Mutating a minibinder against a bacterial ABC transporter ATP-binding protein

The target was a bacterial ABC transporter ATP-binding protein.

Target sequence: MSDAFVRLDGVTKRFRERTIVDAVSFDIGEGEIVALLGASGCGKTTLLRLIAGLETPDAGEIWIAGERVAADGCDSVPPRARGLGFVFQDLALWSHLTVAGNLRFVLRCAKLSKPEQRERIDEALRITRIERFAESYPDHLSGGEQQRVAIARALVGRPRLLLLDEPMSSLDTELKGELLAELATLQQQLGVTSLYITHDHAEARALAHRVILMRAGRVERVEMVDRTLPVKQKGSSSSK

Starting binder sequence: ARISSKRKNGRRIIEYETGDEKLELDLDDPPEEKKRQADTFAAFLLIYGVDDEILDKFEELVEELR

A model of the two together, with the target as the first chain:
């Protein structure tokens, strides 16, 4: 039928007397990177939390990997069983643990031997280019380095779906630009299905295959982006 | 795996322990920061595999230490 990896069908969420997500429908293909773009308060973070199972939809259905995980006020699959990696807006790094310790925590409930856990951690740190800080504590890292740790932690469990909640919102413009280019490259290499929440148009276009624009709790429009050829983007008429 | 609370150098701490590993949440950070951290901590625990009993205990401990 549909080859969608994630599917929302008429998803609605209310808080008290306000409808924050209003009959939202869209899908995400396997290996696809989708950005959810909109202003603060448009419902994008609530929608991300609904997909993660941190909120329960009042109406509609949510499907992940062909399984209905939530419908009409009921969650049938808890967050821990949805195969998620999650990058929090405030990064949520544990300051009393080293970088490696932050990643190891994620693997605690996996049925892995200690050597296998070490291999997973080393791999995740290598692909995010933060391996030299494995024994450092987060407070000693730059904001960009902390972001790389948060991404590595989200990936170390080999998630089926990567959810990123405004991960660059606190970074200055120059640092953001550098990290966007690196994240785009990383996502192309990994091919992990991803949903990226942002209010920044440039972030969305740099990272995603499709951009879903939200306004007032609804999908306003969907735009395709040619992410596979970022070097020759608009504004360049010829190579020099 | 277990979750508990204690005072450490006068500060209120929630600890989550599993195997050889331990996480700590310091509840004496500023009120708005504390609420955000507690919400994020709960979301982290939900996503990364703790069961509902641990979450119920975490919420109880946060309420007791307010």
């Amino acid at each position: 039928m549909s080859d969608a990896f994630v599917r929302l069908d008429g998803v609605t969420k209310r808080f008290r007397e306000r409808t924050i997500v209003d009959a939202v429908s869209f899908d995400i293909g396997e290996g696809e990177i989708v950005a959810l773009l909109g202003a603060s308060g448009c419902g994008k973070t609530t929608l991300l939390r609904l997909i993660a199972g941190l909120e329960t939809p009042d109406a509609g259905e949510i499907w992940i990997a062909g399984e209905r995980v939530a419908a009409d006020g009921c969650d049938s699959v808890p967050p821990r069983a949805r195969g998620l990696g999650f990058v929090f807006q405030d990064l949520a790094l544990w300051s009393h643990l080293t970088v490696a310790g932050n990643l190891r925590f994620v693997l605690r409930c996996a049925k892995l031997s200690k050597p296998e856990q070490r291999e997973r951690i080393d791999e995740a740190l290598r692909i995010t280019r933060i391996e030299r800080f494995a024994e450092s504590y987060p407070d000693h890292l730059s904001g960009g380095e902390q972001q790389r740790v948060a991404i590595a932690r989200a990936l170390v469990g080999r998630p089926r779906l990567l959810l990123l909640d405004e991960p660059m919102s606190s970074l200055d413009t120059e640092l953001k630009g550098e990290l966007l280019a690196e994240l785009a490259t990383l996502q192309q290499q990994l091919g992990v299905t991803s949903l990226y929440i942002t209010h920044d148009h440039a972030e969305a276009r740099a990272l995603a295959h499709r951009v879903i624009l939200m306004r007032a709790g609804r999908v306003e429009r969907v735009e395709m982006v040619d992410r596979t050829l970022p070097v020759k983007q608009k504004g360049s008429s010829s190579s020099k | 795996a277990r979750i508990s609370s204690k005072r450490k150098n006068g500060r209120r701490i929630i600890e989550y322990e599993t195997g050889d590993e331990k996480l700590e949440l310091d509840l004496d950070d500023p009120p708005e920061e504390k609420k955000r951290q507690a919400d994020t901590f709960a979301a982290f625990l939900l996503i990364y595999g703790v069961d509902d009993e641990i979450l119920d205990k975490f919420e109880e401990l946060v309420e007791e230490l307010r």

All structures and changes in binding described here were predicted by computation, not observed in experiments.

The first variant, carrying the binder mutations Q37R and L46R, came out ahead in the prediction and became the template, the design on which further mutations were made. Both positions lay in the first helix. Residue 37 had no lasting contact before or after, and Arg46 kept leucine's contacts with target Leu54 and Pro79 and its backbone hydrogen bond to target Arg80, so the contacts did not explain the gain.

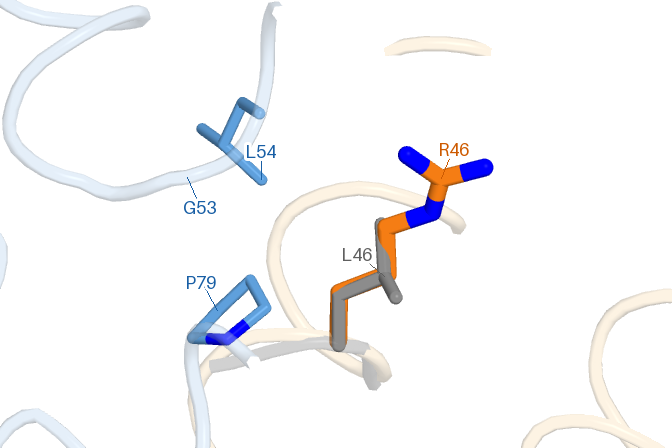
L46R beside target Gly53, Leu54 and Pro79, with the old side chain gray, the new one orange and target residues blue. Each close-up shows one of several predicted models, with close polar atoms joined by dashes; the text follows the consensus of the predictions, so the two can differ.

G49Y, in the loop after that helix, came out behind and was dropped. Glycine had grazed target Arg80, Arg108 and Cys109, whereas tyrosine rested against Arg108. The loop may have needed glycine's flexibility more than added contact.

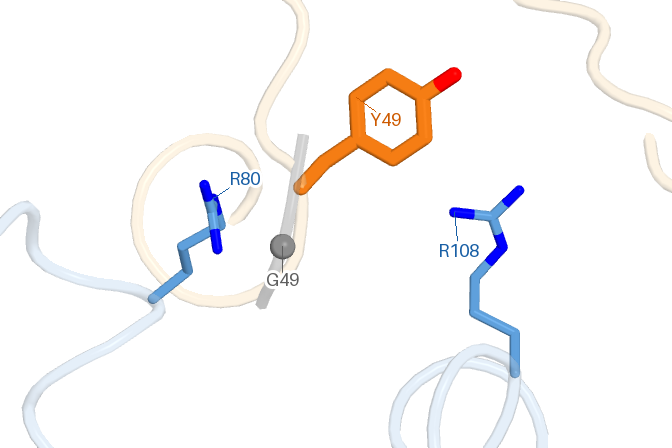
G49Y with target Arg80 and Arg108.

L23E, in the third strand, fell far behind the template. Leucine had lain against target Trp94, His96 and Phe105, while glutamate only brushed His96 and Leu97. A carboxylate, costly to strip of water, probably suited this aromatic patch poorly.

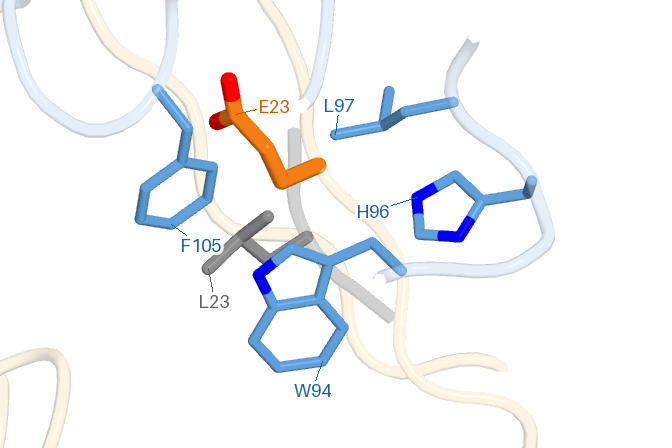
L23E with target Trp94, His96, Leu97 and Phe105.

Combining E21D, F41Y and A43R left the prediction about level and the template unchanged. In the third strand, Asp21 lost contact with target Phe105. In the first helix, Tyr41 added a hydrogen bond to the backbone of target Leu93, but Arg43 brought its positive charge near target Arg49. Gains and losses may have cancelled.

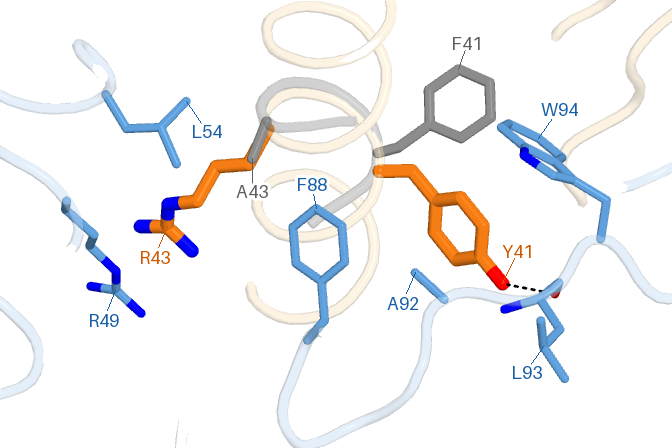
A43R and F41Y with target Arg49, Leu54, Leu93 and Trp94.

With E21L alone, the variant came out ahead and became the template. Leucine kept the contact with target Phe105 and also reached target Arg104, which gained a salt bridge to binder Asp20. A nonpolar side chain probably matched the phenyl ring and the arginine's aliphatic stem better than glutamate had.

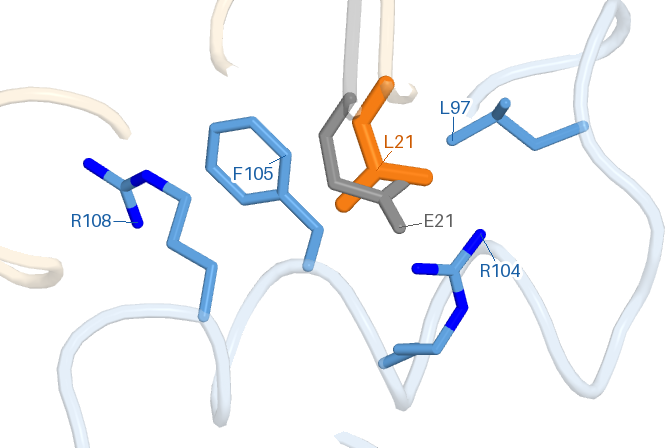
E21L with target Leu97, Arg104, Phe105 and Arg108.

L21F, E24L, F41L and I47K together landed far behind. The binder could not be placed reliably, so its new contacts were unknown. Binder Ile47 had nestled against target Leu54 and Phe86, making a charge there a plausible culprit, though it was not tested alone.

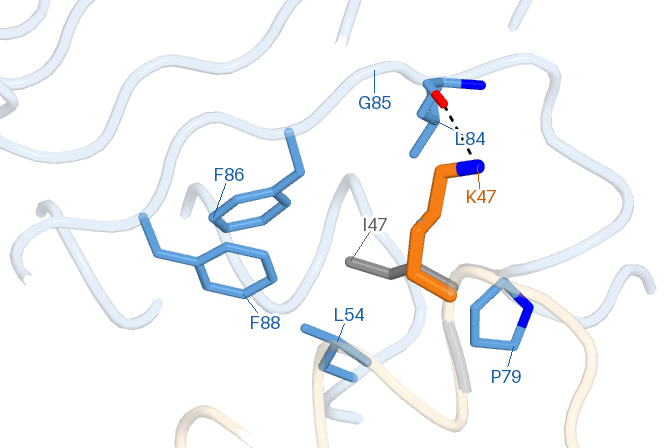
I47K with target Leu54, Leu84, Phe86 and Phe88.

The pair F44W and L45Q, in the first helix, also came out far behind. Trp44 met the same target residues as phenylalanine had (Phe88, Trp94, Phe105 and Arg153), while Gln45 lost a light touch on target Phe105. Elsewhere, binder Tyr16 left that ring and binder Asp20 lost its salt bridges. The larger ring, its polar neighbour or both may have disturbed the fit.

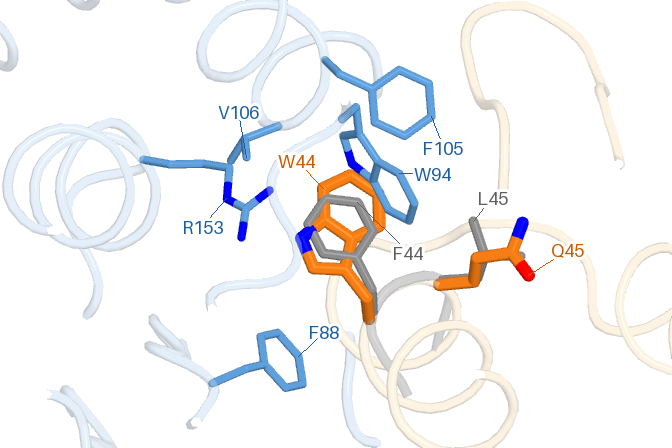
F44W and L45Q with target Phe88, Trp94, Phe105 and Arg153.

D20G, K22I, Y48V and V50A moved the prediction ahead, and all were carried forward. Gly20 traded salt bridges with target Arg104 and Lys114 for a backbone hydrogen bond to target His96, and Ile22 kept its own backbone bond to that histidine while adding packing. Val48 gave up tyrosine's hydrogen bond to the backbone of target Phe86 and sat against target Phe105 and Val106; binder Ala50 stayed peripheral. The binder shifted, bringing its Leu21 onto target Trp94 and its Phe41 onto target Ala92 and Leu93. This reseating may have helped, but no single mutation could be credited.

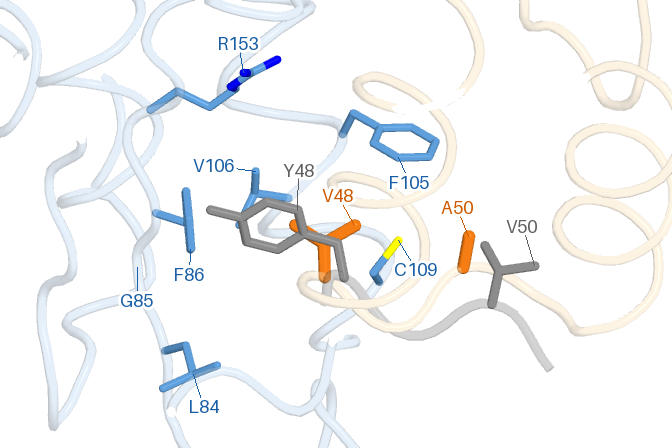
Y48V and V50A with target Phe86, Phe105, Val106 and Cys109.

Next came I22E, E24L, F41H and L45S, which finished far behind. Glu22 lost the backbone bond to target His96, although binder Leu24 now touched that residue. His41 let go of target Leu93, Ser45 largely withdrew from target Trp94 and Phe105, and the shifted binder's Leu21, Phe44 and Phe58 all left the tryptophan. The polar replacements had probably eroded the hydrophobic core of the interface.

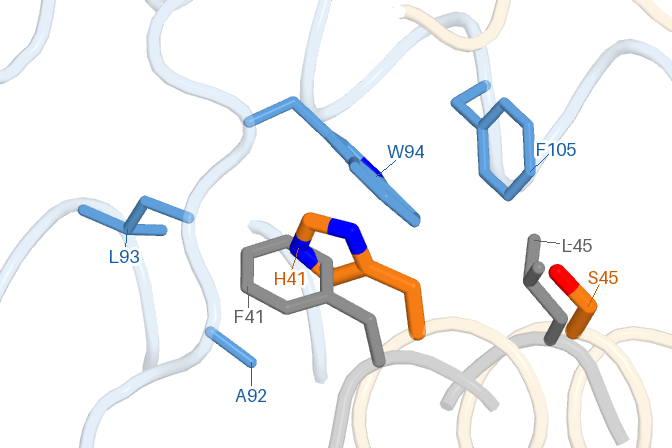
F41H and L45S with target Ala92, Leu93, Trp94 and Phe105.

T40Y with A43L, a helical turn apart, put the variant far behind. Tyr40 kept target Phe88 and added Asp90 and Ala92, but Leu43 lost alanine's contact with Phe88, and binder Phe41 and Leu45 lost some of their packing. The extra bulk may have kept the helix from settling.

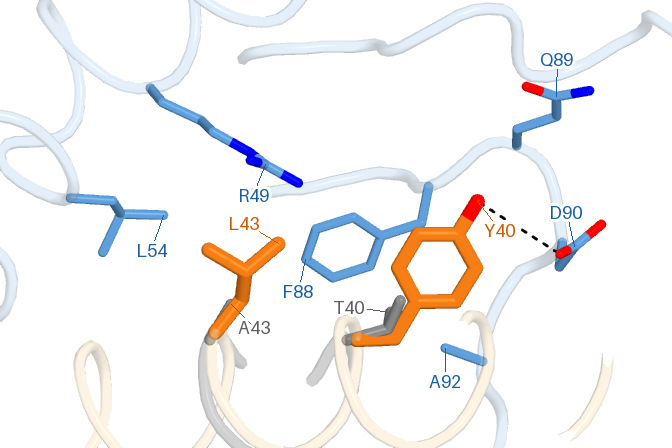
T40Y and A43L with target Leu54, Phe88, Asp90 and Ala92.

The variant with T18V, A43D and D52P came out ahead and took over as template. Asp43 preserved the contacts with target Leu54 and Phe88 and added a salt bridge to target Arg49. Binder positions 18, in the second strand, and 52, in the second helix, had no persistent contact either way. The charge pair was the visible gain, but those mutations could have helped through the fold.

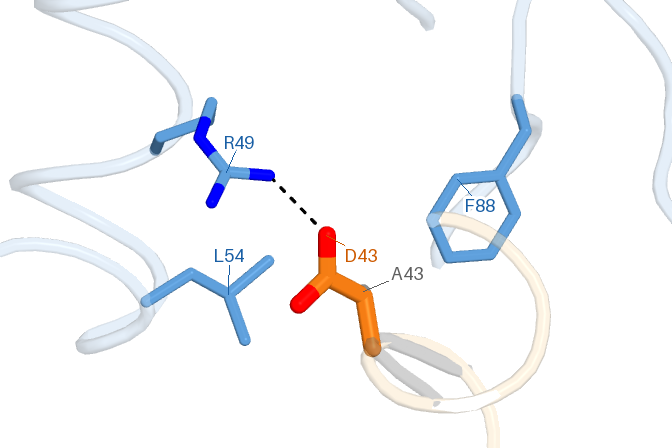
A43D with target Arg49, Leu54 and Phe88.

L21E and I22K, both returns to starting residues, fell behind. Glu21 kept target Phe105 but lost Trp94 and His96, and Lys22 held target His96 only through the backbone. Binder Lys8 also lost its salt bridge to target Asp139. This agreed with the earlier preference for leucine at position 21.

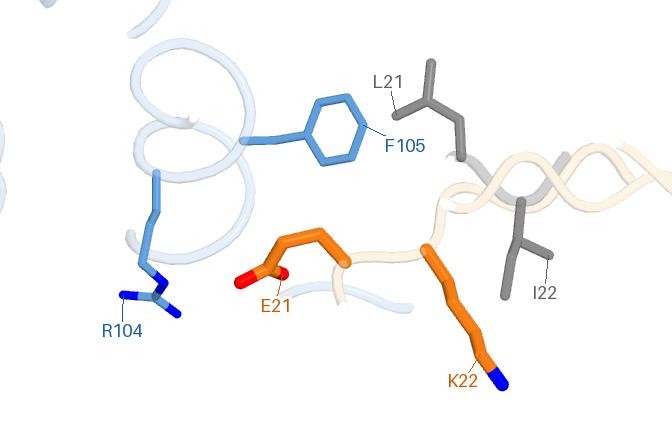
L21E and I22K with target Arg104 and Phe105, the old binder laid onto the new pose.

P30S, in a loop, and K57A, in the second helix, came out about even and were not kept. Neither position engaged the target before or after.

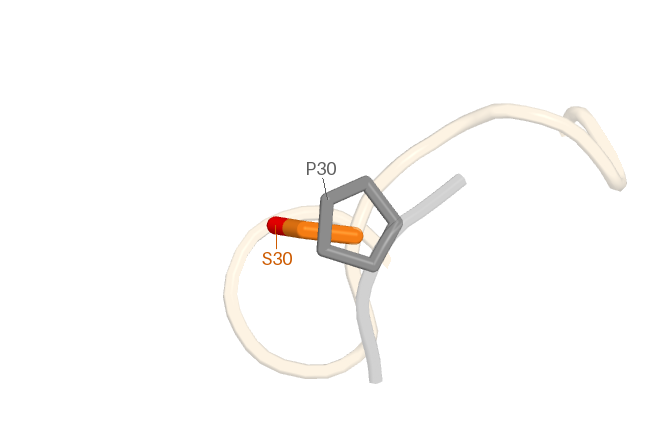
P30S, with no target residue close enough to draw.

E24D, D28A and R36K roughly tied with the template, which stayed. Asp24 kept the hydrogen bond to target Ser95 without glutamate's close approach to target Asp139, and binder position 28 remained out of contact. Lys36 lost arginine's salt bridge to target Asp90, so either that bridge mattered little or reduced repulsion offset its loss.

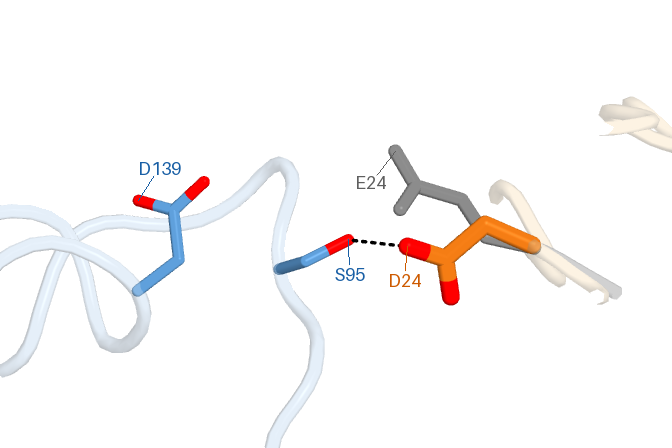
E24D with target Ser95 and Asp139.

Reversing a charge with R46E left the variant behind in the prediction. Arginine had leaned on target Leu54; glutamate instead met target Phe105 and formed a salt bridge with target Arg108, with the binder docked differently. The new charge pair apparently did not make up for the lost arrangement.

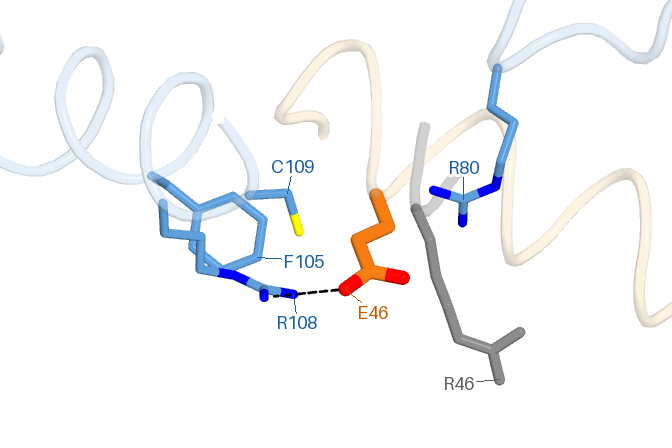
R46E with target Arg80, Phe105 and Arg108, the old binder laid onto the new pose.

R36E, F41L, G49Y and F58Y came out far behind. Glu36 faced target Asp90 with a like charge, and Leu41 kept target Trp94 but lost Ala92 and Leu93. Tyr58, in the second helix, lost phenylalanine's contact with target Trp94, while Tyr49, already unfavorable alone, touched target Cys109. Several penalties probably added up.

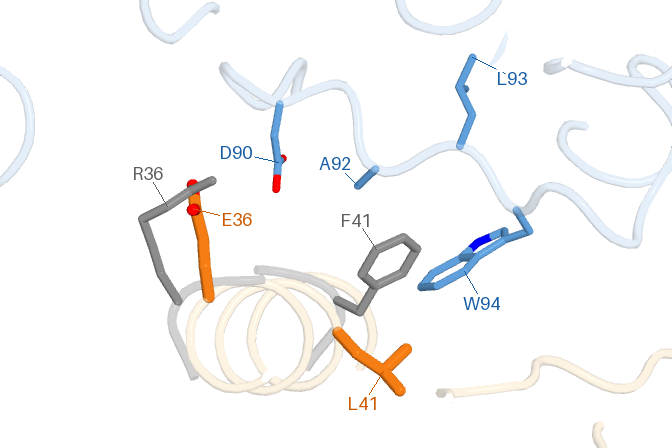
F41L and R36E with target Asp90, Ala92, Leu93 and Trp94.

With K8N, R36Y, I47Q and A50W, the prediction dropped far behind, and no dependable binding mode emerged. The mutations removed the partners of target Asp139 and Asp90, made the residue facing target Leu54 and Phe86 polar, and put a bulky ring in a loop. Any of these could have contributed.

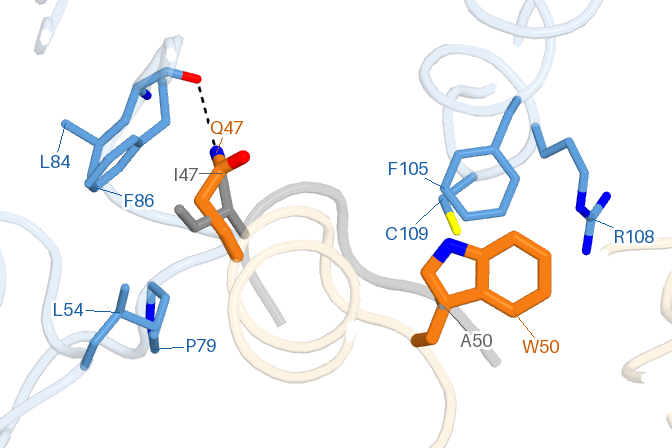
I47Q and A50W with target Leu54, Phe86, Phe105 and Cys109.

D43Q came out about level and was not adopted. Glutamine lost the salt bridge to target Arg49 but still lay against target Leu54 and Phe88, and binder Arg46 regained a hydrogen bond to the backbone of target Gly53. The bridge therefore seemed dispensable.

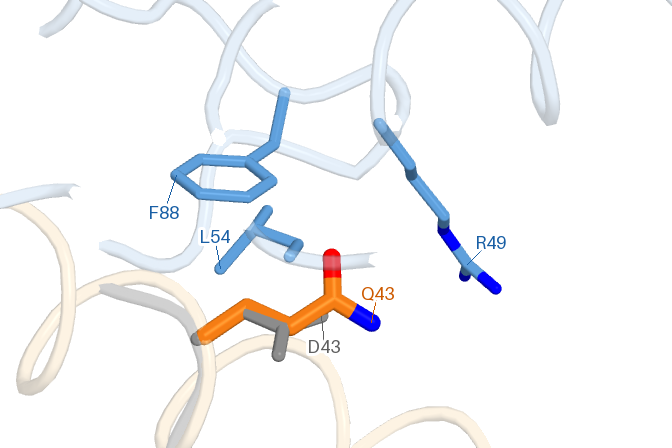
D43Q with target Arg49, Leu54 and Phe88.

The best design overall was the template established by T18V, A43D and D52P, which also carried Q37R, L46R, E21L, D20G, K22I, Y48V and V50A. It came out far ahead of the starting binder, with a confidently predicted interface.

Final binder sequence: ARISSKRKNGRRIIEYEVGGLILELDLDDPPEEKKRRADTFADFLRIVGADPEILDKFEELVEELR

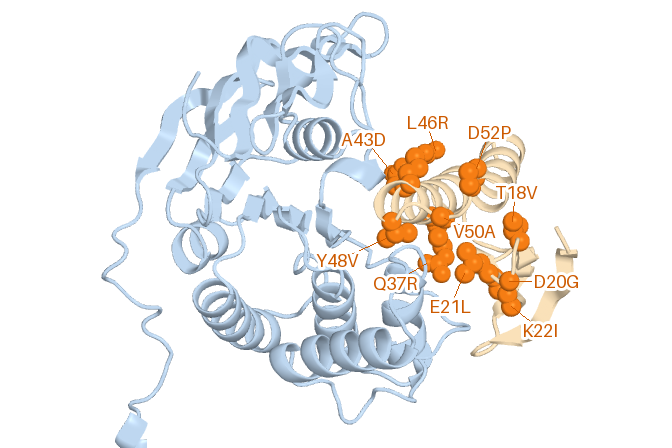
The whole final complex, with the target pale blue, the binder pale orange and side chains that differ from the start as orange spheres.

The predictions favored a binder whose first helix laid a closely fitted hydrophobic face on the target. Binder Phe44 sat among target Phe88, Trp94, Phe105, Val106 and Arg153. Binder Phe41, Leu45, Val48 and Phe58 extended the cover around target Trp94 and Phe105, and binder Ile47 met target Leu54 and Phe86. In the third strand, leucine was preferred to glutamate at positions 21 and 23, the clearest lessons from single mutations, while Ile22 held target His96.

Polar residues suited the rim, where binder Lys8, Arg36 and Asp43 paired with target Asp139, Asp90 and Arg49, although the latter two bridges could each be lost with little change in predicted binding. Position 43 accepted aspartate or glutamine, 46 favored arginine over glutamate, and 49 glycine over tyrosine. Judging from combined mutations, the predictions also argued against polar residues at 41, 45 and 47, an acid facing target Asp90, and larger aromatic side chains at 40 and 44.